# Side-chain replacements in a minibinder for 7,8-dihydroneopterin aldolase

A glutamate projects from a helix of 7,8-dihydroneopterin aldolase from a Chlamydiota bacterium, placing a negative charge ahead of a row of neutral polar side chains. This surface is the target for a 77-residue minibinder.

Target sequence: MRGIIKIADLKVRCTIGVSSEEREKEQELSIDLDLESNFSKCVTTDAIEDAINYDEVIQLVRQTALSKPFRLLETFASELLHALFESFPVSWAKITVKKPALCAAIELERRR

Starting binder sequence: SEEEEEEEERRIKREILRELYLIVLYIRKEGQRKGINISPLSGVAAIAWNPEVSFKEFLEAVIELLRLFKEFEKKLQ

Predicted structure:
Amino acid sequence: MRGIIKIADLKVRCTIGVSSEEREKEQELSIDLDLESNFSKCVTTDAIEDAINYDEVIQLVRQTALSKPFRLLETFASELLHALFESFPVSWAKITVKKPALCAAIELERRR
Amino acid sequence: SEEEEEEEERRIKREILRELYLIVLYIRKEGQRKGINISPLSGVAAIAWNPEVSFKEFLEAVIELLRLFKEFEKKLQ
């Protein structure tokens, strides 16, 4: 049984921007995630250890956002995709990263 | 001044978190691969990466993370 975990409007504070002055200030990003995985075991056992724990996913998002002073949203999204595929048994993922202050967003997706 | 101290605390916090990131990521990846429960580590990490905790609470979380890193290193062998 394939399923999708959806996390919407996750607010993350980080330092991101092209100029070094811009990266010295924290900004808020809004992040949407779609993660495809196999739900067959967790729906049988009803055990968190058999599922992708979305609290763990949210922690990884925050941790990746603070891992370096990214210049581009695209770079952050790419590194987050890589970390998600390394850390969780996902087969496909889509990330939308929004800069609400600029009314701008990027979207990146990957299949394993 | 108080404002200068708070700015310095935020800077120190960011630098510490950058240093801890790869270790936390490593333990998460290896725990997933080996089927080891990492919930104790994740619980303390949530406090360390929480922007709302005090600098004292942050430092207490970091100390506990370092203790847990040693514990998980043994489990991952």

The glutamate is target Glu56, and the starting binder meets it with Arg28 from helix 1 and Ser42 from helix 2. Helix 1 also lies against the target from Gln63 to Pro69 and from Glu86 to Pro89, while helix 2 covers target Gln59 and Gln63. All structures and effects on binding described here are computed, not measured.

1. The Ser42 to Lys mutant is predicted to be a far weaker binder than the starting design. On helix 2, Ser42 hydrogen-bonds to target Glu56 and, through its backbone, to target Gln59. The mutant cannot be placed reliably on the target. Lysine complements the glutamate's charge, but it may be too long for this position.

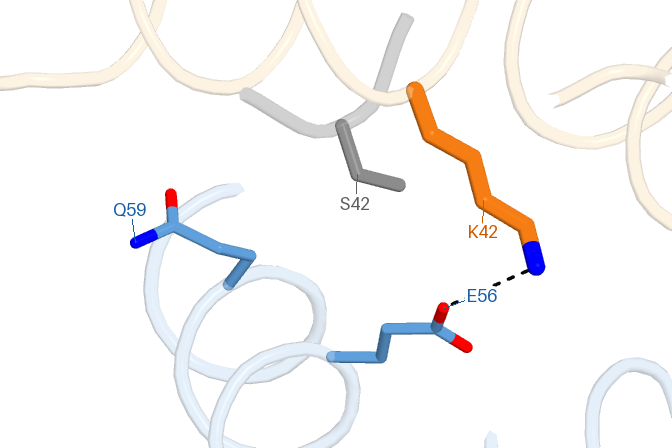
Ser42 to Lys beside target Glu56 and Gln59, with the old side chain gray, the new one orange and target residues blue. The close-ups each come from a single predicted structure, whose polar contacts are dashed; the description keeps to bonds found in a majority of the models.

2. Calculations indicate that Arg28 to Leu strongly disfavors complex formation. Arg28 forms a salt bridge with target Glu56, hydrogen-bonds to target Gln63 and rests on target Ser87 and Phe88. No dependable binding geometry emerges for the mutant, plausibly because leucine has neither the reach nor the polar end to link these residues.

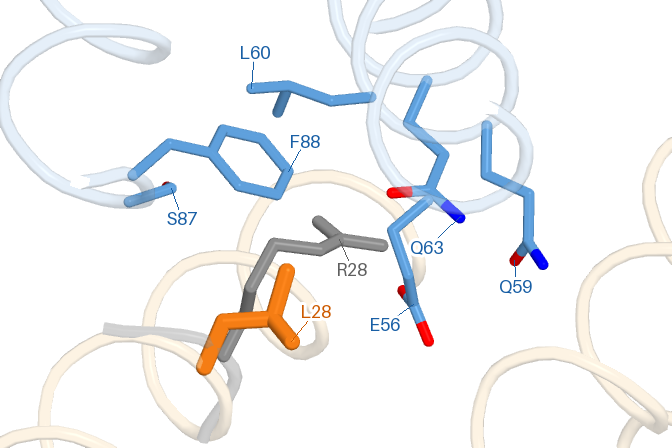
Arg28 to Leu, overlaid on the earlier design's pose, near target Glu56, Gln63, Ser87 and Phe88.

3. For Gln32 to Phe, the model expects binding to rise. The glutamine, on helix 1, touches target Ser87 and Pro89, whereas the ring lies along the whole stretch from Glu86 to Pro89. A broad, flat side chain probably covers this partly nonpolar patch better. Binder Trp49 also gains contact with target Leu66, and Phe32 is carried forward.

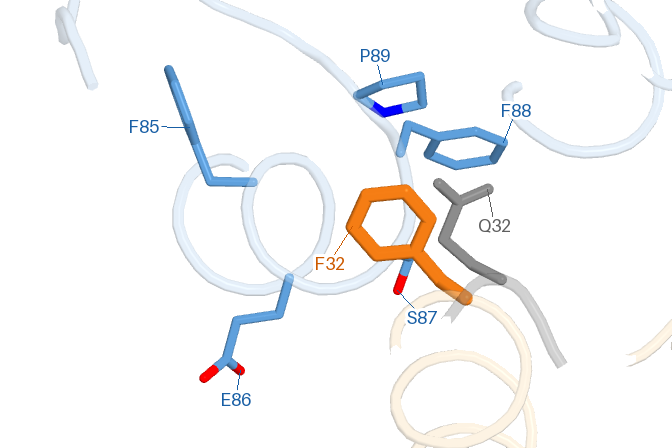
Gln32 to Phe beside target Phe85 through Pro89.

4. The Arg18 to Ile mutant is computed to perform far worse than the best design so far. From helix 1, arginine lies against target Ser67 and Pro69, but the shorter, branched isoleucine only grazes target Leu66 and Ser67. Binder Ser42 also loses its backbone hydrogen bond to target Gln59, suggesting that the disturbance spreads.

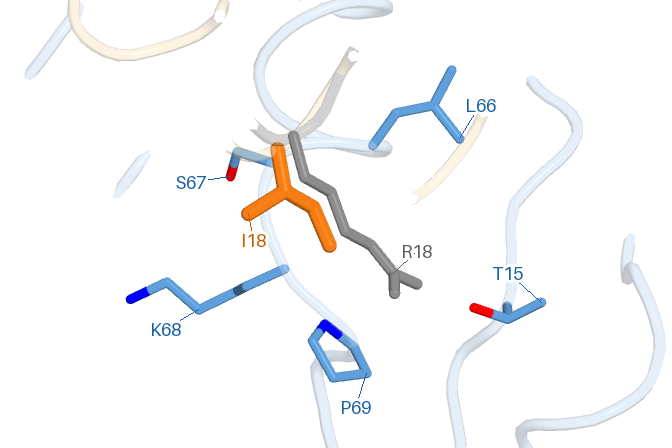
Arg18 to Ile near target Leu66, Ser67 and Pro69.

5. Following Arg28 to Lys, the target is predicted to be bound much less well. Lysine keeps the salt bridge to target Glu56 and a hydrogen bond to Gln59, but not the one to Gln63. Binder Tyr21 loses its hydrogen bond to target Thr64, and binder Lys29 and Phe32 leave target Glu86. New contacts from binder Arg14 and Arg18 do not compensate. Charge alone seems insufficient without arginine's forked hydrogen-bonding group.

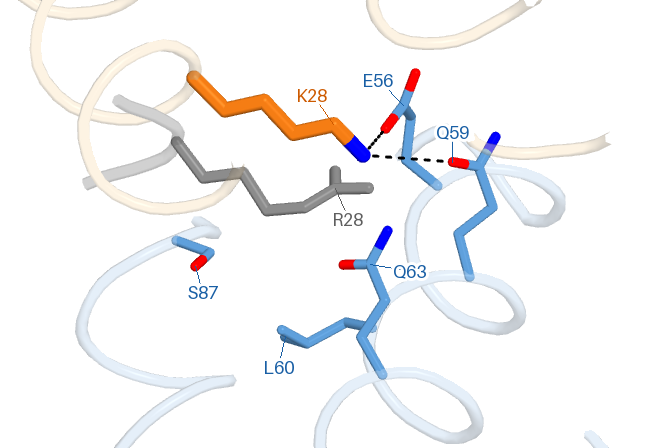
Arg28 to Lys among target Glu56, Gln59 and Gln63.

6. Versus the best design so far, the Ala45 to Thr mutant is expected to be much the weaker binder. Ala45, on helix 2, only brushes target Gln59 and Gln63. The model finds no convincing placement for the mutant, so the contacts cannot explain why threonine is costly in this sequence.

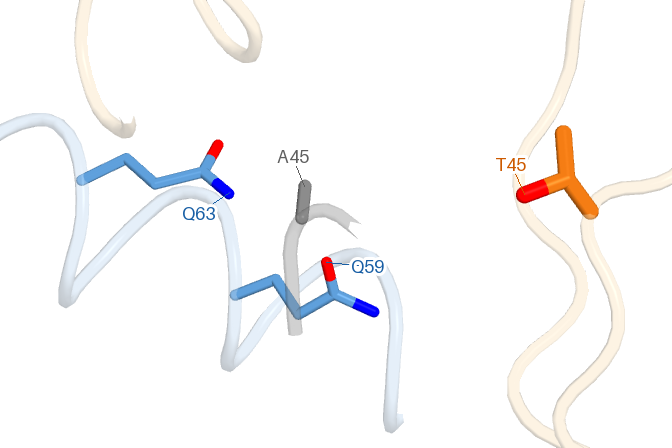
Ala45 to Thr, overlaid on the earlier design's pose, near target Gln59 and Gln63.

7. The mutant combining Arg14 to Ile, Gly31 to Ala and Ala46 to Gly is predicted to be a stronger binder than the best design so far. On helix 1, Ile14 meets target Glu26 where arginine had no lasting contact, and position 31 stays off the target, although alanine generally steadies a helix. On helix 2, Gly46 gives up most of alanine's contact with target Gln59. Binder Arg10 now pairs with target Glu26, despite approaching the like charge of target Arg13, and binder Arg18 trades contact with target Pro69 for a hydrogen bond to the target's Leu66 backbone. Binder Tyr21 loses its hydrogen bond to target Thr64, and binder Trp49 leaves Leu66. No replacement can be credited alone, and all three are kept.

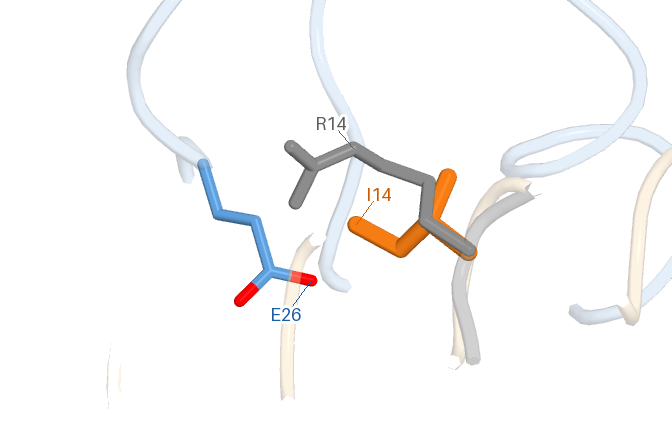
Arg14 to Ile beside target Glu26.

8. Calculations indicate that Ser42 to Lys, repeated in this new background, strongly disfavors the complex. Lysine exchanges serine's hydrogen bond to target Glu56 for a salt bridge and keeps the backbone bond to target Gln59, while binder Pro51 gains contact with target Arg62. A compact side chain apparently matters more here than an added charge pair.

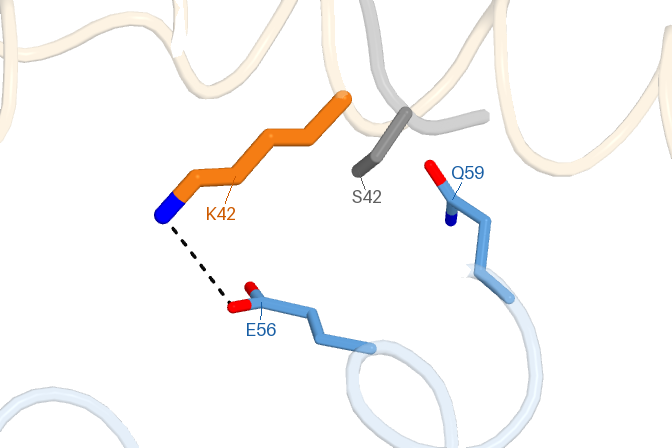
Ser42 to Lys beside target Glu56 and Gln59.

9. For Glu73 to Lys, the model expects binding to hold. Neither side chain engages the target from this position on helix 3, which probably explains why reversing the charge matters so little. Binder Arg10 is no longer close to target Arg13, without evident benefit. The replacement is not kept.

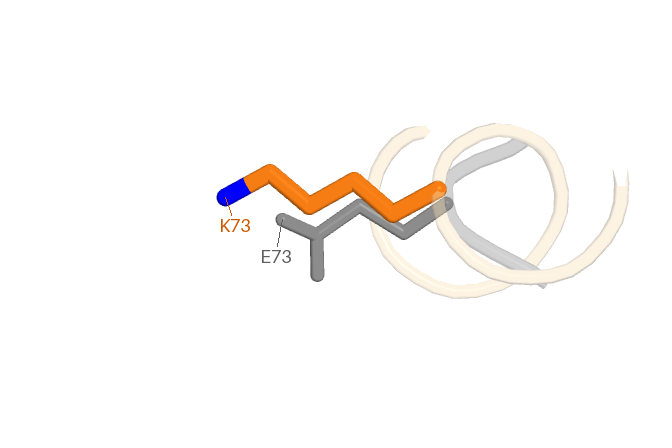
Glu73 to Lys, with no target residue close enough to draw.

10. The mutant carrying Arg28 to His, Lys29 to Asp and Phe32 to Gln performs far worse in the calculations than the best design so far, and has no reliable bound arrangement. It removes the helix 1 side chains that form salt bridges to target Glu56 and Glu86, along with the ring covering target Glu86 to Pro89. Asp29 might also repel target Glu86, but the three effects cannot be separated here.

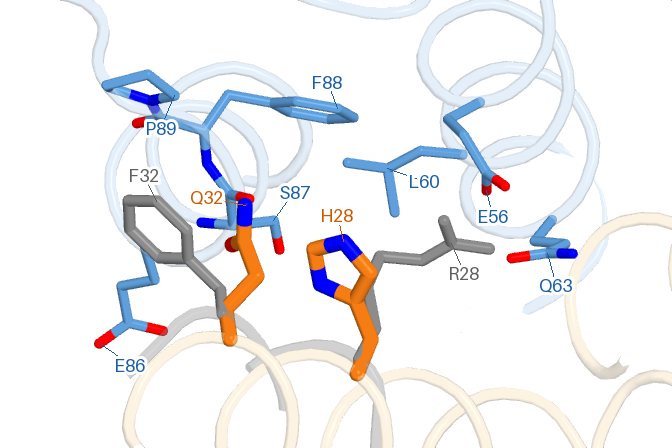
Arg28 to His and Phe32 to Gln, overlaid on the earlier design's pose, near target Glu56, Gln63 and Glu86 through Pro89.

11. Following Arg28 to His alone, the target is expected to be bound far less well. Histidine skims target Gln63 and Ser87, losing the hydrogen bond to Gln63 and the salt bridge to Glu56. Binder Arg10 also parts from target Glu26. Hydrogen bonds gained by binder Tyr21 and Gly46 do not make up the loss. Histidine is probably too short and too seldom charged to stand in for arginine.

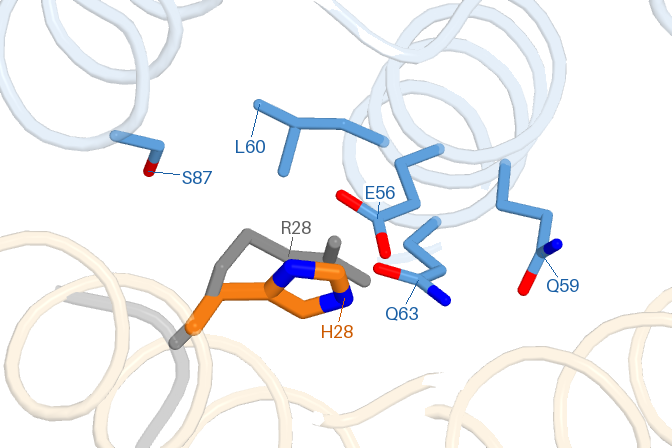
Arg28 to His near target Glu56, Gln63 and Ser87.

12. Compared with the best design so far, the Arg18 to Leu mutant is predicted to be much the weaker binder. Arg18 here hydrogen-bonds to target Thr15 and the Leu66 backbone while lying along Ser67 and Lys68. A leucine side chain cannot form such bonds, which may be why the modelled complex becomes uncertain.

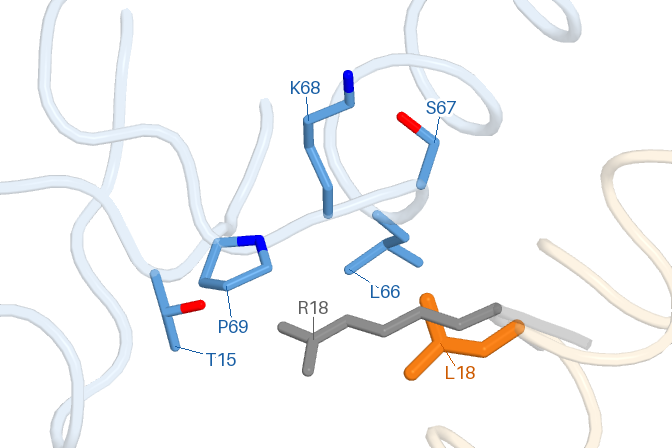
Arg18 to Leu, overlaid on the earlier design's pose, near target Thr15 and Leu66 through Pro69.

13. The mutant with Tyr21 to Phe, Leu25 to Tyr and Ser42 to Ala is modelled as a weaker binder than the best design so far. On helix 1, Phe21 preserves tyrosine's contacts with target Gln63, Thr64 and Ser67. Tyr25, replacing a scarcely engaged leucine, meets target Ala83 and hydrogen-bonds to target Glu86, which loses its salt bridge with binder Lys29. Ala42 keeps the backbone bond to target Gln59 but has no hydroxyl for target Glu56. The lost polar interactions may outweigh the gains, though no single cause is isolated.

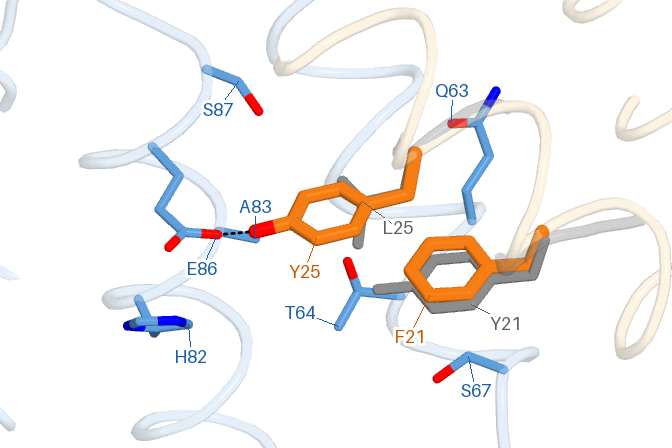
Tyr21 to Phe and Leu25 to Tyr near target Gln63, Thr64, Ser67, Ala83 and Glu86.

14. Calculations indicate that Tyr21 to Thr, Ile38 to Asn and Trp49 to Thr together strongly disfavor binding. Position 21 loses target Thr64, position 49 moves from target Gln63 to Leu66, and Asn38, in a loop, settles more closely against target Glu56. Binder Asn37 gains a hydrogen bond to the target's Glu49 backbone, but binder Arg10 and Arg18 lose their polar links to target Glu26 and Leu66. Removing two large rings is a plausible, unproven cause.

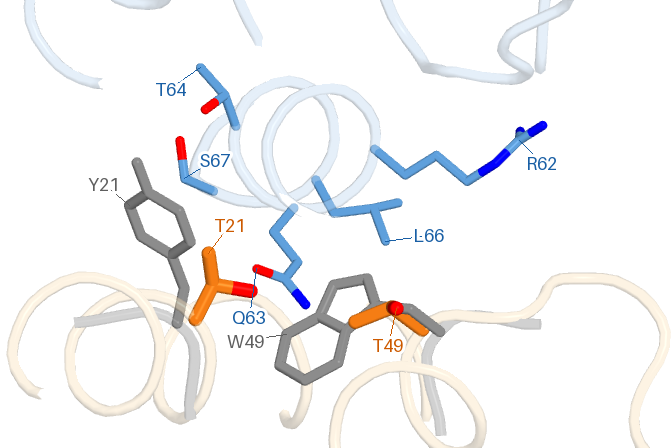
Tyr21 to Thr and Trp49 to Thr near target Gln63, Thr64, Leu66 and Ser67.

15. For Arg18 to Ala, the model expects binding to fall. Alanine forfeits the hydrogen bonds to target Thr15 and Leu66 and has only glancing contact with target Leu66 and Ser67. The penalty is smaller than with isoleucine or leucine, perhaps because a methyl group leaves less nonpolar bulk to accommodate.

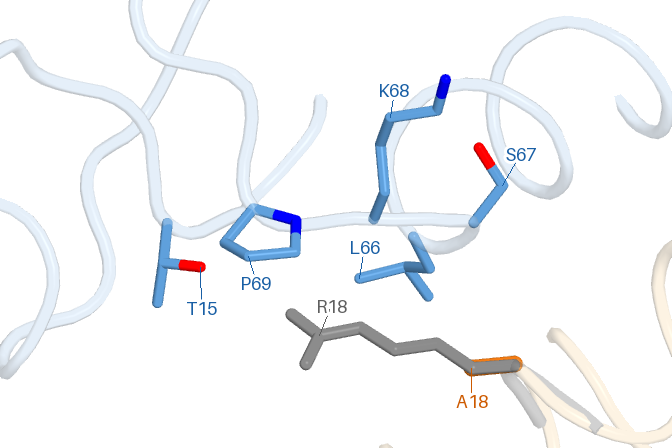
Arg18 to Ala near target Thr15, Leu66 and Ser67.

16. Against the target, the Trp49 to Leu mutant is computed to perform far worse than the best design so far. Tryptophan, on helix 2, rests on target Gln63, while leucine touches Gln59 and Arg62 as well, and binder Ile38 closes on target Glu56. These contacts do not explain the loss, although the broad indole ring may provide coverage that smaller side chains cannot.

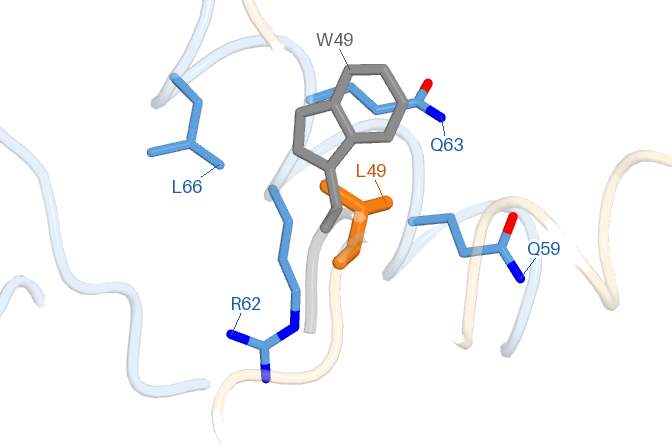
Trp49 to Leu among target Gln59, Arg62, Gln63 and Leu66.

17. Following Tyr21 to Gly, the target is predicted to be bound far more weakly. The ring that lay across target Gln63, Thr64 and Ser67 is gone, and the binder has no well-defined position. Both the lost surface and glycine's tendency to loosen a helix could contribute.

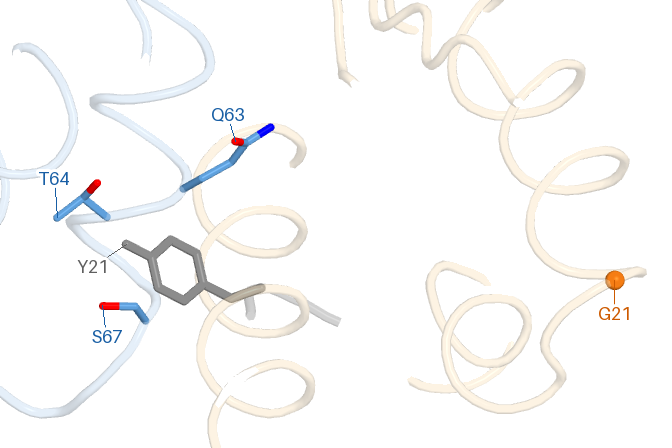
Tyr21 to Gly, overlaid on the earlier design's pose, near target Gln63, Thr64 and Ser67.

18. Versus the best design so far, the Ala45 to Thr mutant is expected to be the stronger binder. Where alanine hardly reached the target, threonine hydrogen-bonds to target Gln59, as now does the backbone of binder Gly46. The same replacement fared far worse in mutant 6, before Ile14, Ala31 and Gly46 were present. The neighboring glycine may make room for it, though this is not tested separately. Thr45 is kept.

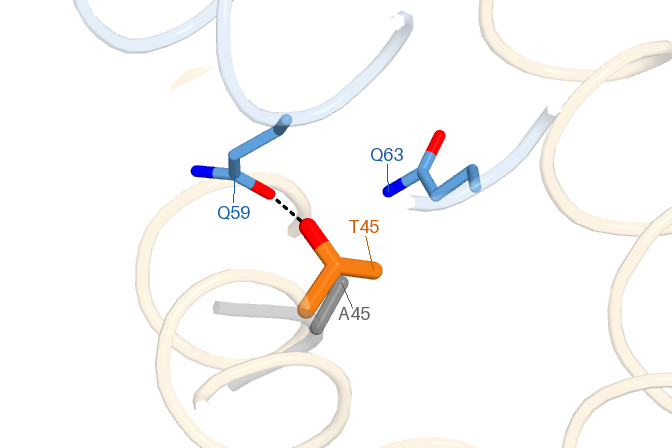
Ala45 to Thr beside target Gln59 and Gln63.

19. The Ile38 to Arg mutant is predicted to be a stronger binder than the best design so far. The loop isoleucine grazes target Glu56, and arginine makes similarly light contact with target Asn53 and Glu56. Binder Arg28 gives up its hydrogen bond to target Gln63, renews its salt bridge to Glu56, and engages the target's Ser87 backbone and Phe88. The benefit may come from this rearrangement or from added positive charge near the glutamate. Arg38 is kept.

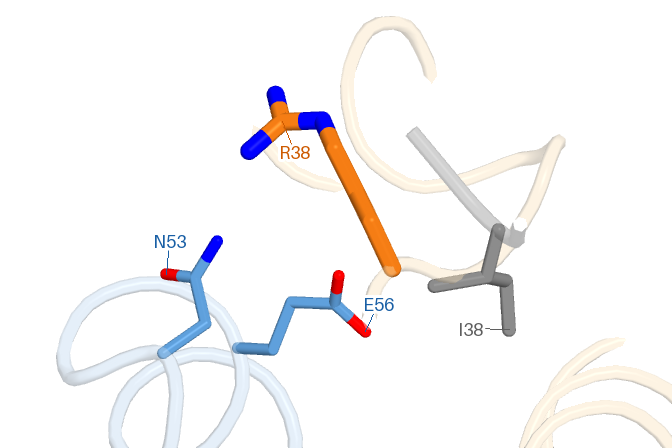
Ile38 to Arg near target Asn53 and Glu56.

Mutant 19 is the best design overall and is predicted to bind far better than the starting design, in a confidently modelled complex. It carries Arg14 to Ile, Gly31 to Ala, Gln32 to Phe, Ile38 to Arg, Ala45 to Thr and Ala46 to Gly.

Final binder sequence: SEEEEEEEERRIKIEILRELYLIVLYIRKEAFRKGINRSPLSGVTGIAWNPEVSFKEFLEAVIELLRLFKEFEKKLQ

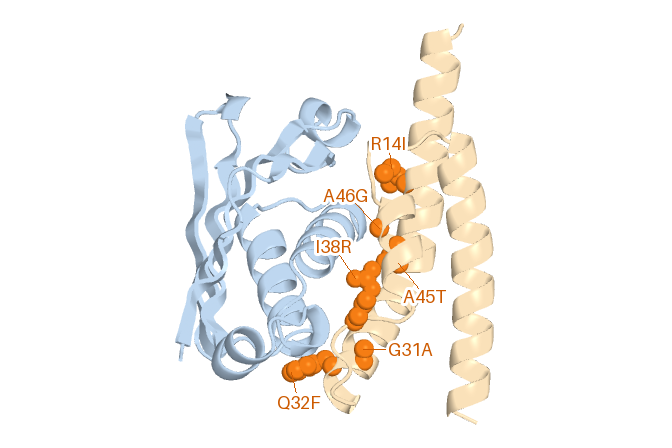
The final complex, with the target pale blue, the binder pale orange and side chains that differ from the start as orange spheres.

The predictions favor a binder that surrounds target Glu56 with polar groups of suitable length: arginine at binder position 28, a small serine at 42 and another arginine nearby at 38. For target Gln59, they favor hydrogen bonds from the helix 2 backbone and from Thr45, though the threonine helps only in the background containing Ile14, Ala31 and Gly46.

Around this polar center, the predictions favor aromatic side chains: binder Tyr21 across target Gln63, Thr64 and Ser67, binder Phe32 over target Glu86 to Pro89, and binder Trp49 against target Arg62 and Gln63. Long basic residues complete the interface, with binder Arg18 along target Ser67 to Pro69, and binder Arg10 and Lys29 paired with target Glu26 and Glu86, respectively. The binder replacements to avoid, by these predictions, are lysine, histidine or leucine at 28, aliphatic residues at 18, lysine at 42, and loss of the ring at 21 or 49.